Side-chain changes in an antibody Fv directed at plethodontid modulating factor

The target is plethodontid modulating factor from Sordariales: MAKFLALLLTTAAALGLVQAQCPANAVLCGTTIVDTLQCAPEGSLVFITPAGNDPRNCAFHTNEDGLPQGRGAFCCAEGRCFQNGLQASCD

The starting Fv, with heavy (HC) and light (LC) chains each numbered sequentially: VH: QVHLQQSGAELLRPGTSVKMSCKASGYIPISLSIGWTKQRPGHGLEWIGDINLFIGLVNYNEKFKGKATLTADKSSSTAYMQFSSLTSEDSAIYYCARQYDNGPFIHGYAYWGQGTSVTVSS VL: DIILTQDELSNPVTSGESVSISCRSSKSVLQILGHNLLNWFLQRPGQSPQLLIYLASKRFSGVSDRFSGSGSGTDFTLEISRVKAEDVGVYYCQQEDASTVTFGGGTKLEIK

A model of the two together, with the target as the first chain:
């Protein structure tokens, strides 16, 4: 469904960037969060990412409010986090 | 060596509030959370919630929303938990616990404080 | 909400025996990248809990190889071989998901 694509009529131009909310209760790769859905900034993921890893290569749970969490975060090798629906895998 | 030092025992009256602390030594605040659990005498462990010390993100067990408030002071590596409107059912030992990071994964609660005993009398 | 159920051990255990402790979840335990987010803890009398097993089957640093974990989905088992007096206490399973952490009710291990 495209309701989070409802054009984001809040229009970032007037108030700076407005981030769409990530899907709740999902497992998302950092690339999905930052690049595909743009539902959280990379800077915010850095603070929940296992030390020494690029957030884009890691999978994160989102809570019921759609916020990425550090609990259970797991990092794949570079370029190896793949999104399949609301689940992620390392390959 | 990670060590979690919790504040001392509390004896309190019903209807008051209490704020207890959990100070981490050797703690790196960037990506790890401090969790809080309740254990009544003769009962099991009950998760209250956790807080990421750096960004302040909090998750609560629904049962404790409105009852518990989790806060943190990252400059002192200290997590706090405040309970409001105390009743005798709040008499328990409260533990804080910290995750650990083994490289690719942030694991559950590997390091535990010694516990804070709370007694709500009368 | 996920509920973790742990059965009681039917009899006190003789030192040197092996014992299995079960943990059943009301829903499949969360997986991330193929790993089951289920942990096992021991709480010895008068002590704080200590982590034994994480990711269902991996021993935490310093934990004796007498402890092993297995299972997936909704059914998990902690095995303790050659039970010793120091193993006395309450064993808790614990699951993690994005929003919450849940502990099982605990399984008390006693030695006769």
């Amino acid at each position: 469904m495209a309701k989070f694509l409802a054009l984001l009529l809040t229009t970032a131009a007037a108030l700076g960037l407005v981030q769409a909310q990530c899907p709740a209760n999902a497992v998302l790769c950092g690339t999905t969060i930052v690049d595909t859905l743009q539902c959280a900034p990379e800077g915010s993921l850095v603070f929940i990412t296992p030390a020494g890893n690029d957030p884009r290569n890691c999978a994160f749970h989102t809570n019921e409010d759609g916020l990425p969490q550090g609990r259970g975060a797991f990092c794949c090798a570079e370029g190896r986090c793949f999104q399949n629906g609301l689940q992620a895998s390392c390959d | 060596q990670v060590h979690l030092q919790q504040s001392g025992a509390e004896l309190l009256r019903p209807g008051t509030s209490v704020k207890m602390s959990c100070k981490a030594s050797g703690y790196i605040p960037i990506s790890l959370s401090i969790g809080w659990t309740k254990q009544r005498p003769g009962h099991g462990l009950e998760w209250i919630g956790d807080i990421n010390l750096f960004i302040g993100l909090v998750n609560y067990n629904e049962k404790f929303k409105g009852k518990a408030t989790l806060t943190a002071d990252k400059s002192s590596s200290t997590a706090y938990m405040q309970f409001s409107s105390l009743t005798s059912e709040d008499s328990a030992i409260y533990y804080c616990a910290r995750q650990y990071d083994n490289g690719p994964f942030i694991h559950g609660y590997a390091y535990w404080g010694q516990g804070t005993s709370v007694t709500v009398s009368s | 909400d996920i509920i973790l159920t742990q059965d009681e051990l039917s009899n006190p255990v003789t030192s040197g025996e092996s014992v299995s402790i079960s943990c059943r979840s009301s829903k499949s335990v969360l997986q991330i990248l193929g790993h089951n987010l289920l942990n096992w803890f021991l709480q010895r009398p008068g002590q704080s809990p200590q982590l034994l097993i994480y990711l269902a089957s991996k021993r935490f640093s310093g934990v004796s190889d007498r402890f092993s974990g297995s299972g997936s989905g909704t059914d998990f088992t902690l095995e303790i071989s050659r039970v010793k007096a120091e193993d006395v206490g309450v064993y808790y399973c614990q699951q993690e998901d994005a929003s919450t952490v849940t502990f099982g009710g605990g399984t008390k291990l006693e030695i006769k």

All structures and binding effects described here come from computation, not measurement.

Round 1 makes two changes, HC L57Q and LC L30G. HC Leu57, in CDR-H2, only grazes target Leu67, Pro68 and Gln69, while LC Leu30, in CDR-L1, rests on target His61. Relative to the starting design, the pair is predicted to favor complex formation greatly, and the variant becomes the current lead. HC Gln57 lies against target Leu67 and hydrogen-bonds to Gln69, whereas LC Gly30 makes no lasting contact. Elsewhere, HC Ile30 meets target Val46, HC Asn52 bonds to the backbone of target Phe47, and HC Gln99 meets target Arg71. An amide plausibly suits Gln69 better than leucine does, but neither change is tested alone.

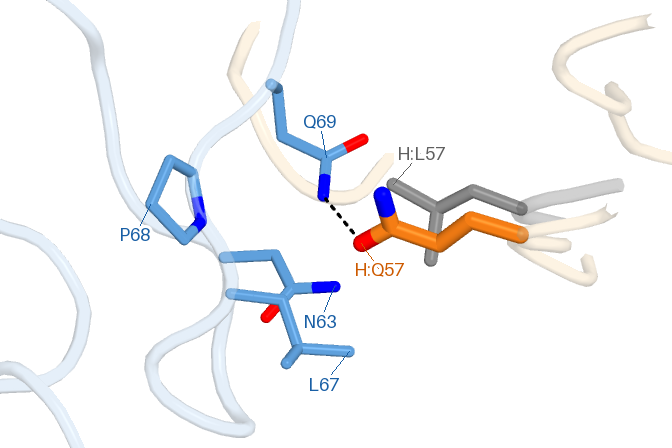
HC L57Q near target Leu67, Pro68 and Gln69, with the old side chain gray, the new one orange and target residues blue. Only one of the repeated predictions is pictured each time, with dashes for its possible hydrogen bonds; some don't hold up in repeat predictions, and the text doesn't count them.

Round 2 tries HC N59T in CDR-H2, where the asparagine hydrogen-bonds to target Asn63 and Gln69. With this change, the Fv is expected to bind much less strongly, and the lead stands. No reliable complex emerges. Threonine, branched and shorter in reach, probably cannot bridge the target amides as asparagine does.

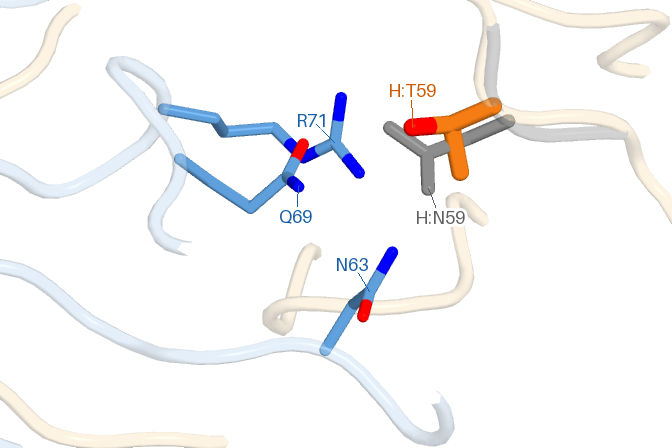
HC N59T overlaid on the earlier pose, with target Asn63, Gln69 and Arg71.

Round 3 combines HC S31R and HC D50F. Ser31, in CDR-H1, touches target Ile48 and bonds to the Thr49 backbone; Asp50, in CDR-H2, forms a salt bridge with target Arg71. The pair seems to hurt predicted binding severely and is dropped. The variant cannot be placed with confidence. Phenylalanine cannot balance the charge of Arg71, and arginine may crowd the serine's site, so either could be responsible.

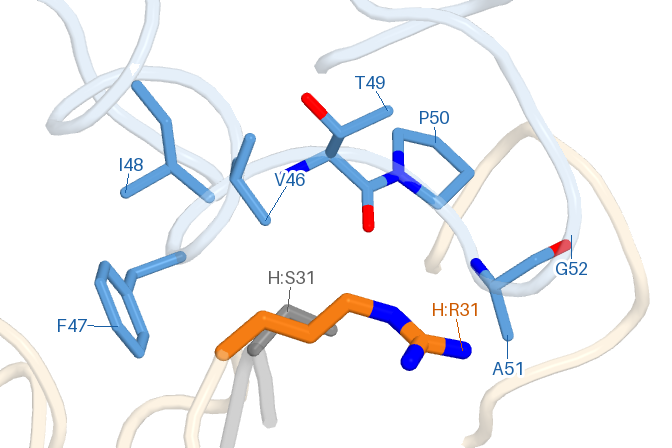
HC S31R overlaid on the earlier pose, along target Val46 to Gly52.

Round 4 pairs HC D50Q with LC T100W, replacing the salt-bridging aspartate and a CDR-L3 threonine that brushes the same target Arg71. In this Fv, the changes sharply reduce computed binding and are not kept. No dependable geometry results. Glutamine is polar but lacks the negative charge, and tryptophan may be too large beside the arginine.

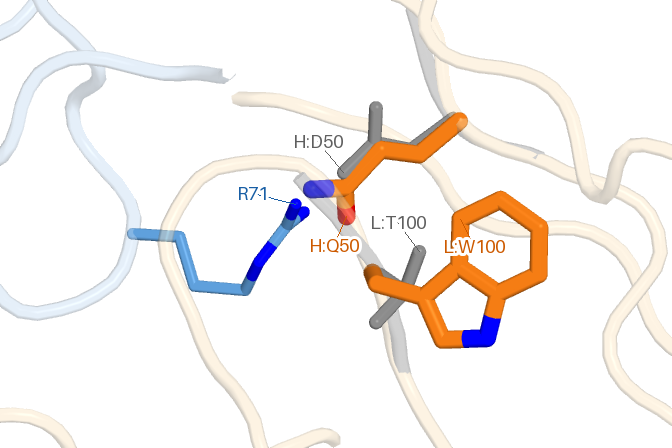
HC D50Q and LC T100W overlaid on the earlier pose, around target Arg71.

Round 5 makes HC F54I, at a CDR-H2 ring that lies against target Phe47. Relative to the current lead, it is predicted to disfavor complex formation, so phenylalanine stays. Isoleucine still reaches Phe47, but HC Ile30 parts from target Val46. A flat aromatic face seems a better partner for that ring than a branched chain.

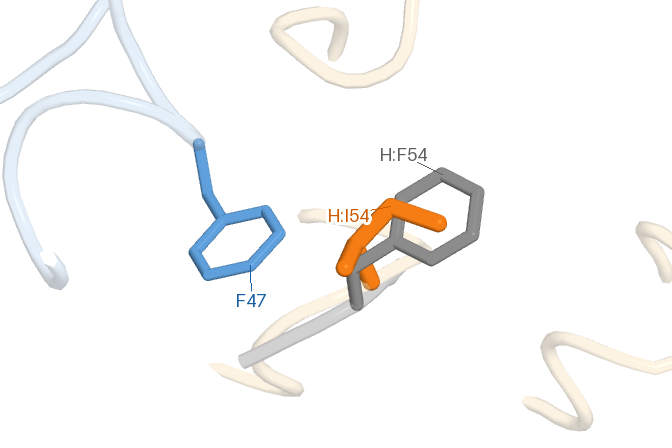
HC F54I beside target Phe47.

Round 6 introduces HC Q99Y and LC A98R. HC Gln99, in CDR-H3, leans on target Arg71. LC Ala98, in CDR-L3, nestles among target His61, Thr62, Asn63 and Gln69, its backbone bonding to Arg71. So changed, the Fv is expected to bind less strongly, and the lead is retained. HC Tyr99 both touches and hydrogen-bonds to Arg71, while LC Arg98 keeps most of alanine's contacts, exchanging target Gln69 for Asn25. These contacts do not explain the decline.

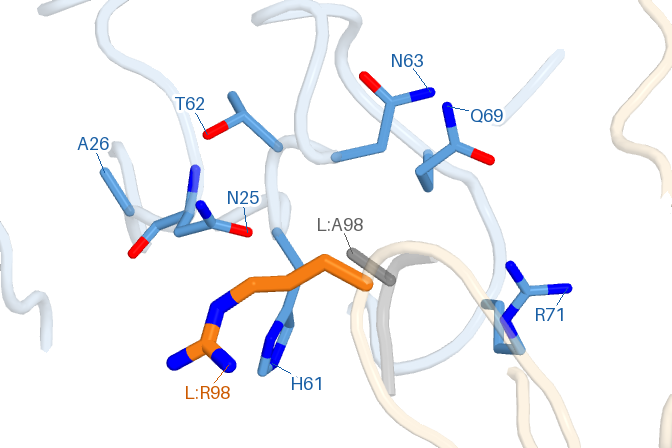
LC A98R among target Asn25, His61, Thr62, Asn63, Gln69 and Arg71.

Round 7 tests HC Q99S alone, shortening the side chain that leans on target Arg71. The change seems to hurt modelled binding badly and is discarded. The complex is left uncertain, but serine may offer too little surface to support the arginine.

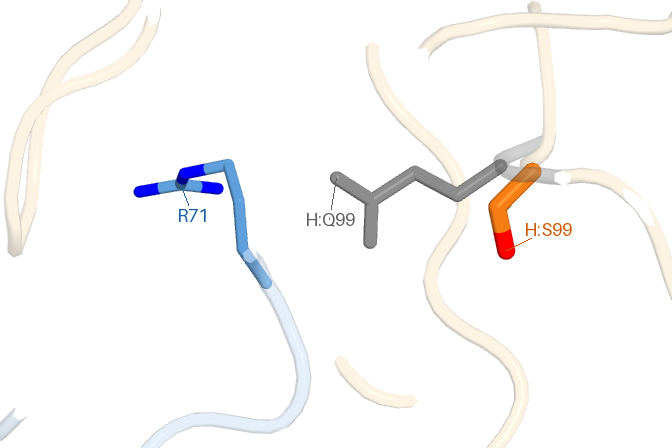
HC Q99S overlaid on the earlier pose, beside target Arg71.

Round 8 joins HC Y27F to LC S99G. HC Tyr27, in CDR-H1, skims target Ala51, and LC Ser99, in CDR-L3, bonds to the backbone of target Glu64. Together the changes greatly reduce predicted binding, and neither is kept. No clear binding mode appears. Each removes a hydroxyl; losing the serine's bond and loosening its loop is a plausible cause, though not an isolated one.

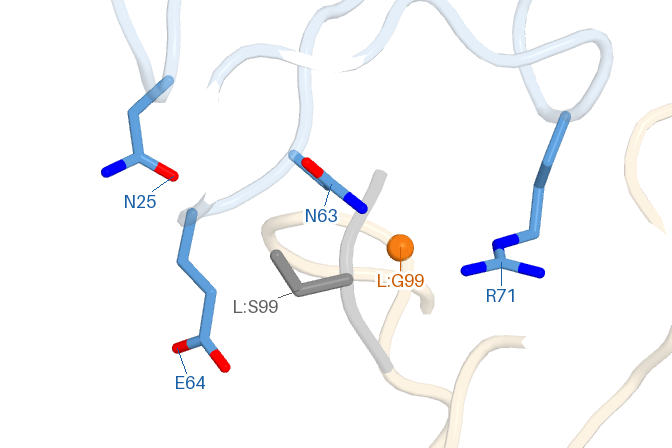
LC S99G overlaid on the earlier pose, with target Asn25, Asn63, Glu64 and Arg71.

Round 9 applies HC I106Y and LC L33A. HC Ile106, in CDR-H3, sits against target Pro50 and Gly70 and pairs its backbone with those of Gly72 and Ala73. LC Leu33, in CDR-L1, covers target Phe74 and Cys90. Relative to the current lead, the pair is computed to disfavor complex formation strongly and is set aside. The new contacts are uncertain. Tyrosine may push the paired backbones apart, and alanine probably leaves hydrophobic surface uncovered.

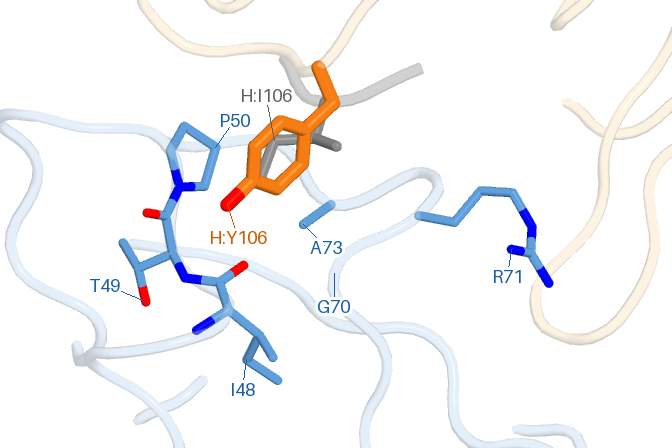
HC I106Y with target Ile48, Pro50, Gly70 and Ala73.

Round 10 places tyrosines in CDR-H2 through HC D50Y and HC I55Y. Asp50 pairs with target Arg71, and Ile55 presses on target Phe47. With these changes, the Fv is expected to bind far less strongly, so the lead holds. No trustworthy arrangement is found. Every replacement of Asp50 so far has fared poorly, which implicates the salt bridge, although each came with a second change.

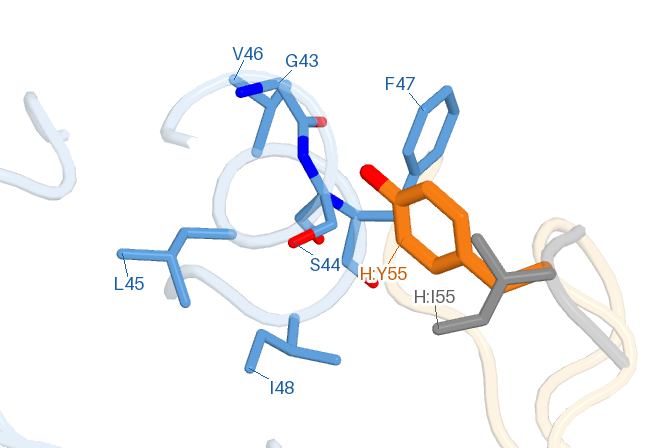
HC I55Y overlaid on the earlier pose, along target Gly43 to Ile48.

Round 11 makes HC I30P and LC I32V. HC Ile30, in CDR-H1, contacts target Val46 and Phe47; LC Ile32, in CDR-L1, contacts target Gly72 and Phe74. The pair seems to hurt predicted binding and is not adopted. Proline only brushes Val46 and Phe47, and valine keeps Phe74 but loses Gly72. Thinner nonpolar packing at either site could account for the result.

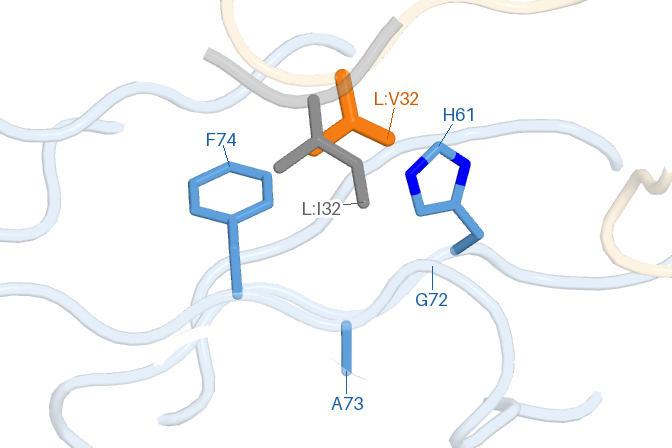
LC I32V with target His61, Gly72, Ala73 and Phe74.

Round 12 tries HC S31L and HC Q57I. Ser31 touches target Ile48 and bonds to the Thr49 backbone, while Gln57 touches target Leu67 and bonds to Gln69. In this Fv, the changes steeply reduce modelled binding and are dropped. The variant has no well-defined placement. Neither new side chain can hydrogen-bond, which suggests that at least one site needs its polar group.

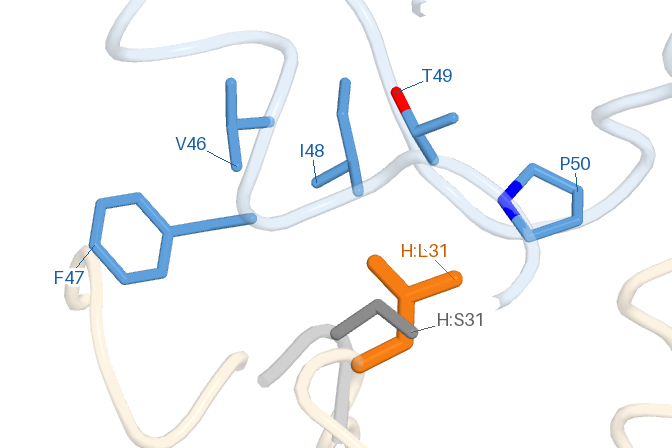
HC S31L along target Val46 to Pro50.

Round 13 makes HC G103Q in CDR-H3, where glycine lies in light contact with target Pro50, Ala51 and Asn53. Relative to the current lead, it is predicted to disfavor complex formation heavily, and glycine stays. No convincing complex is obtained. The loop may need a backbone shape that glycine adopts easily, or may lack room for a side chain.

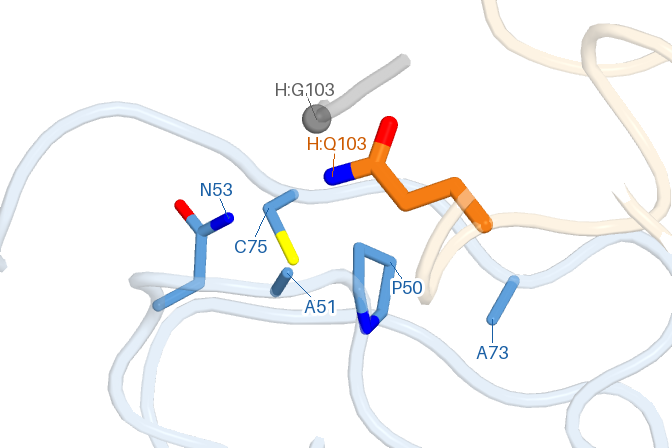
HC G103Q overlaid on the earlier pose, near target Pro50, Ala51 and Asn53.

Round 14 changes the next residue with HC P104R. The proline's backbone hydrogen-bonds to that of target Cys75. With this change, the Fv is expected to bind more strongly, and the variant becomes the current lead. Arginine keeps the backbone bond and adds no steady contact, so the contacts leave the gain unexplained. Release from proline's rigid ring may let the loop settle better.

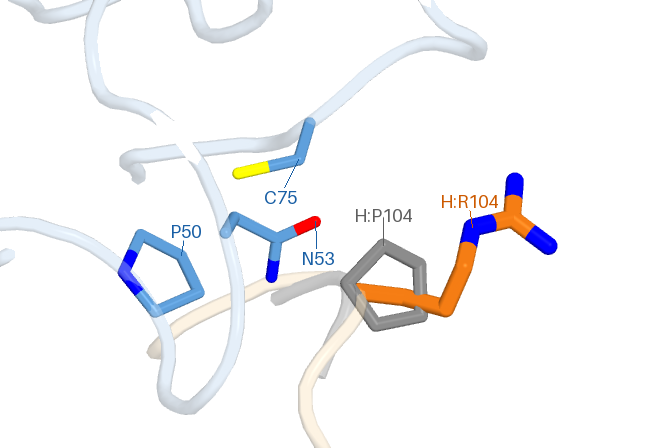
HC P104R with target Pro50, Asn53 and Cys75.

Round 15 combines HC S31T and HC N59H. Ser31 engages target Ile48 and the Thr49 backbone, and Asn59 bonds to target Asn63 and Gln69. The pair seems to hurt computed binding greatly and is not kept. Threonine touches target Phe47, Ile48 and Thr49 but lacks serine's hydrogen bond, while histidine preserves asparagine's bonds. HC Gln57, LC Ile32 and LC Ala98 lose contact with target Leu67, His61 and Thr62, respectively. The added bulk may shift the Fv enough to loosen other parts of the interface.

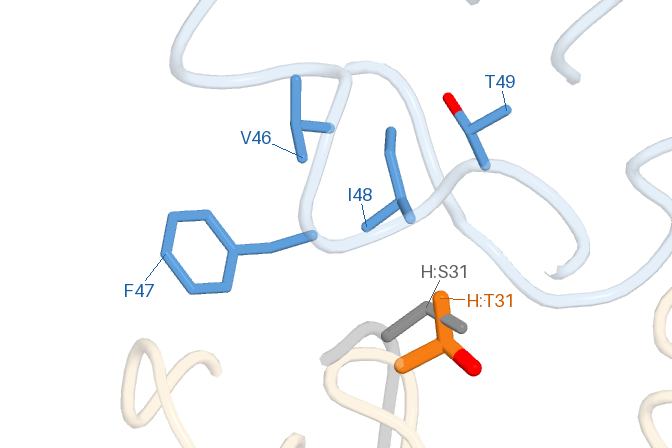
HC S31T along target Val46 to Thr49.

Round 16 introduces HC N52Y and HC Y109I. Asn52, in CDR-H2, bonds to the backbone of target Phe47; Tyr109, in CDR-H3, has no persistent contact. The pair leaves predicted binding essentially unaltered, and the lead is unchanged. Tyr52 lies against target Ile48 and Gly70 and bonds to Gln69 and the Gly70 backbone, while Ile109 remains unengaged. HC Ile55 gains target Ser44, but HC Gln57 loses target Leu67 and HC Asn59 its bond to target Asn63. Gains and losses apparently cancel.

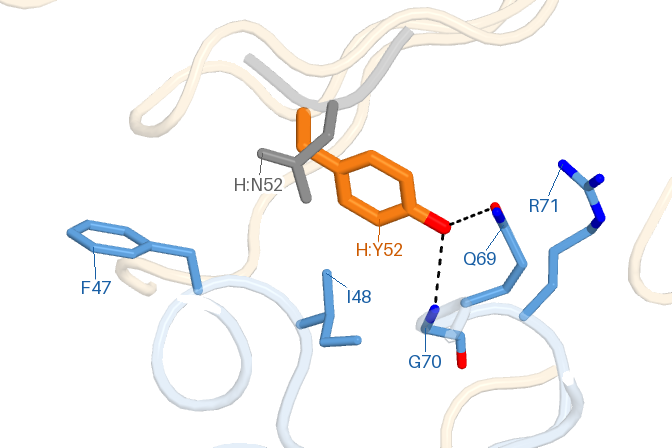
HC N52Y with target Phe47, Ile48, Gln69 and Gly70.

Round 17 pairs HC Q99T with LC G30L, which restores the starting leucine. HC Gln99 rests on target Arg71, and LC Gly30 has no stable contact. Relative to the current lead, the pair is predicted to favor complex formation, and both changes are kept. HC Thr99 still meets Arg71, and LC Leu30 regains target His61. HC Arg104 adds contact with target Phe74 and a further bond to the Cys75 backbone, and HC Phe105 reaches target Gly72. In exchange, HC Ser31 loses its bond to target Thr49, LC Ile32 its contact with target Gly72, and LC Ala98 its bond to target Arg71. Threonine's methyl may supply packing that serine lacked, and leucine covers the histidine ring, but their shares cannot be separated.

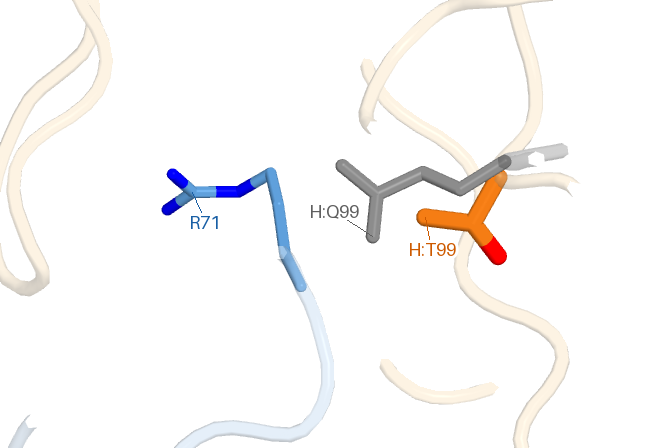
HC Q99T beside target Arg71.

The best design overall carries HC L57Q, HC Q99T and HC P104R with the starting light chain, and is predicted to bind far better than the starting Fv, through a confidently modelled interface. Its sequence is: VH: QVHLQQSGAELLRPGTSVKMSCKASGYIPISLSIGWTKQRPGHGLEWIGDINLFIGQVNYNEKFKGKATLTADKSSSTAYMQFSSLTSEDSAIYYCARTYDNGRFIHGYAYWGQGTSVTVSS VL: DIILTQDELSNPVTSGESVSISCRSSKSVLQILGHNLLNWFLQRPGQSPQLLIYLASKRFSGVSDRFSGSGSGTDFTLEISRVKAEDVGVYYCQQEDASTVTFGGGTKLEIK

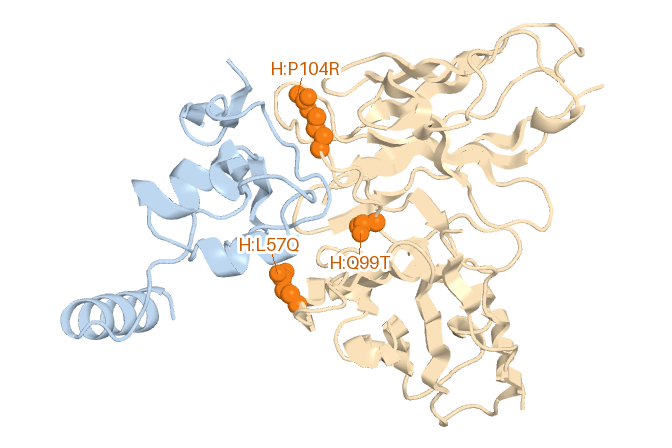
The whole final complex, with the target pale blue, the Fv pale orange and side chains that differ from the start as orange spheres.

The predictions favor a binder that surrounds target Arg71, with negative charges at HC 50 and LC 96 and a medium-sized side chain such as threonine at HC 99. They favor amides at HC 57 and HC 59 facing target Asn63 and Gln69, and serine at LC 99 for the target Glu64 backbone. Target Phe47 calls for nonpolar cover from HC Ile30 and Ile55, with phenylalanine retained at HC 54. The target surface around His61 and Phe74 calls for LC Leu30, Ile32 and Leu33 and HC Phe105. CDR-H3, which pairs with the target backbone, fares best with Gly103, Arg104 and Ile106.

The clearest changes to avoid, each tested alone, are HC N59T, F54I, Q99S and G103Q. Paired changes also argue, less directly, against removing the charge of HC Asp50, enlarging HC Ser31 or LC Ala98, and trimming LC Ile32 or Leu33.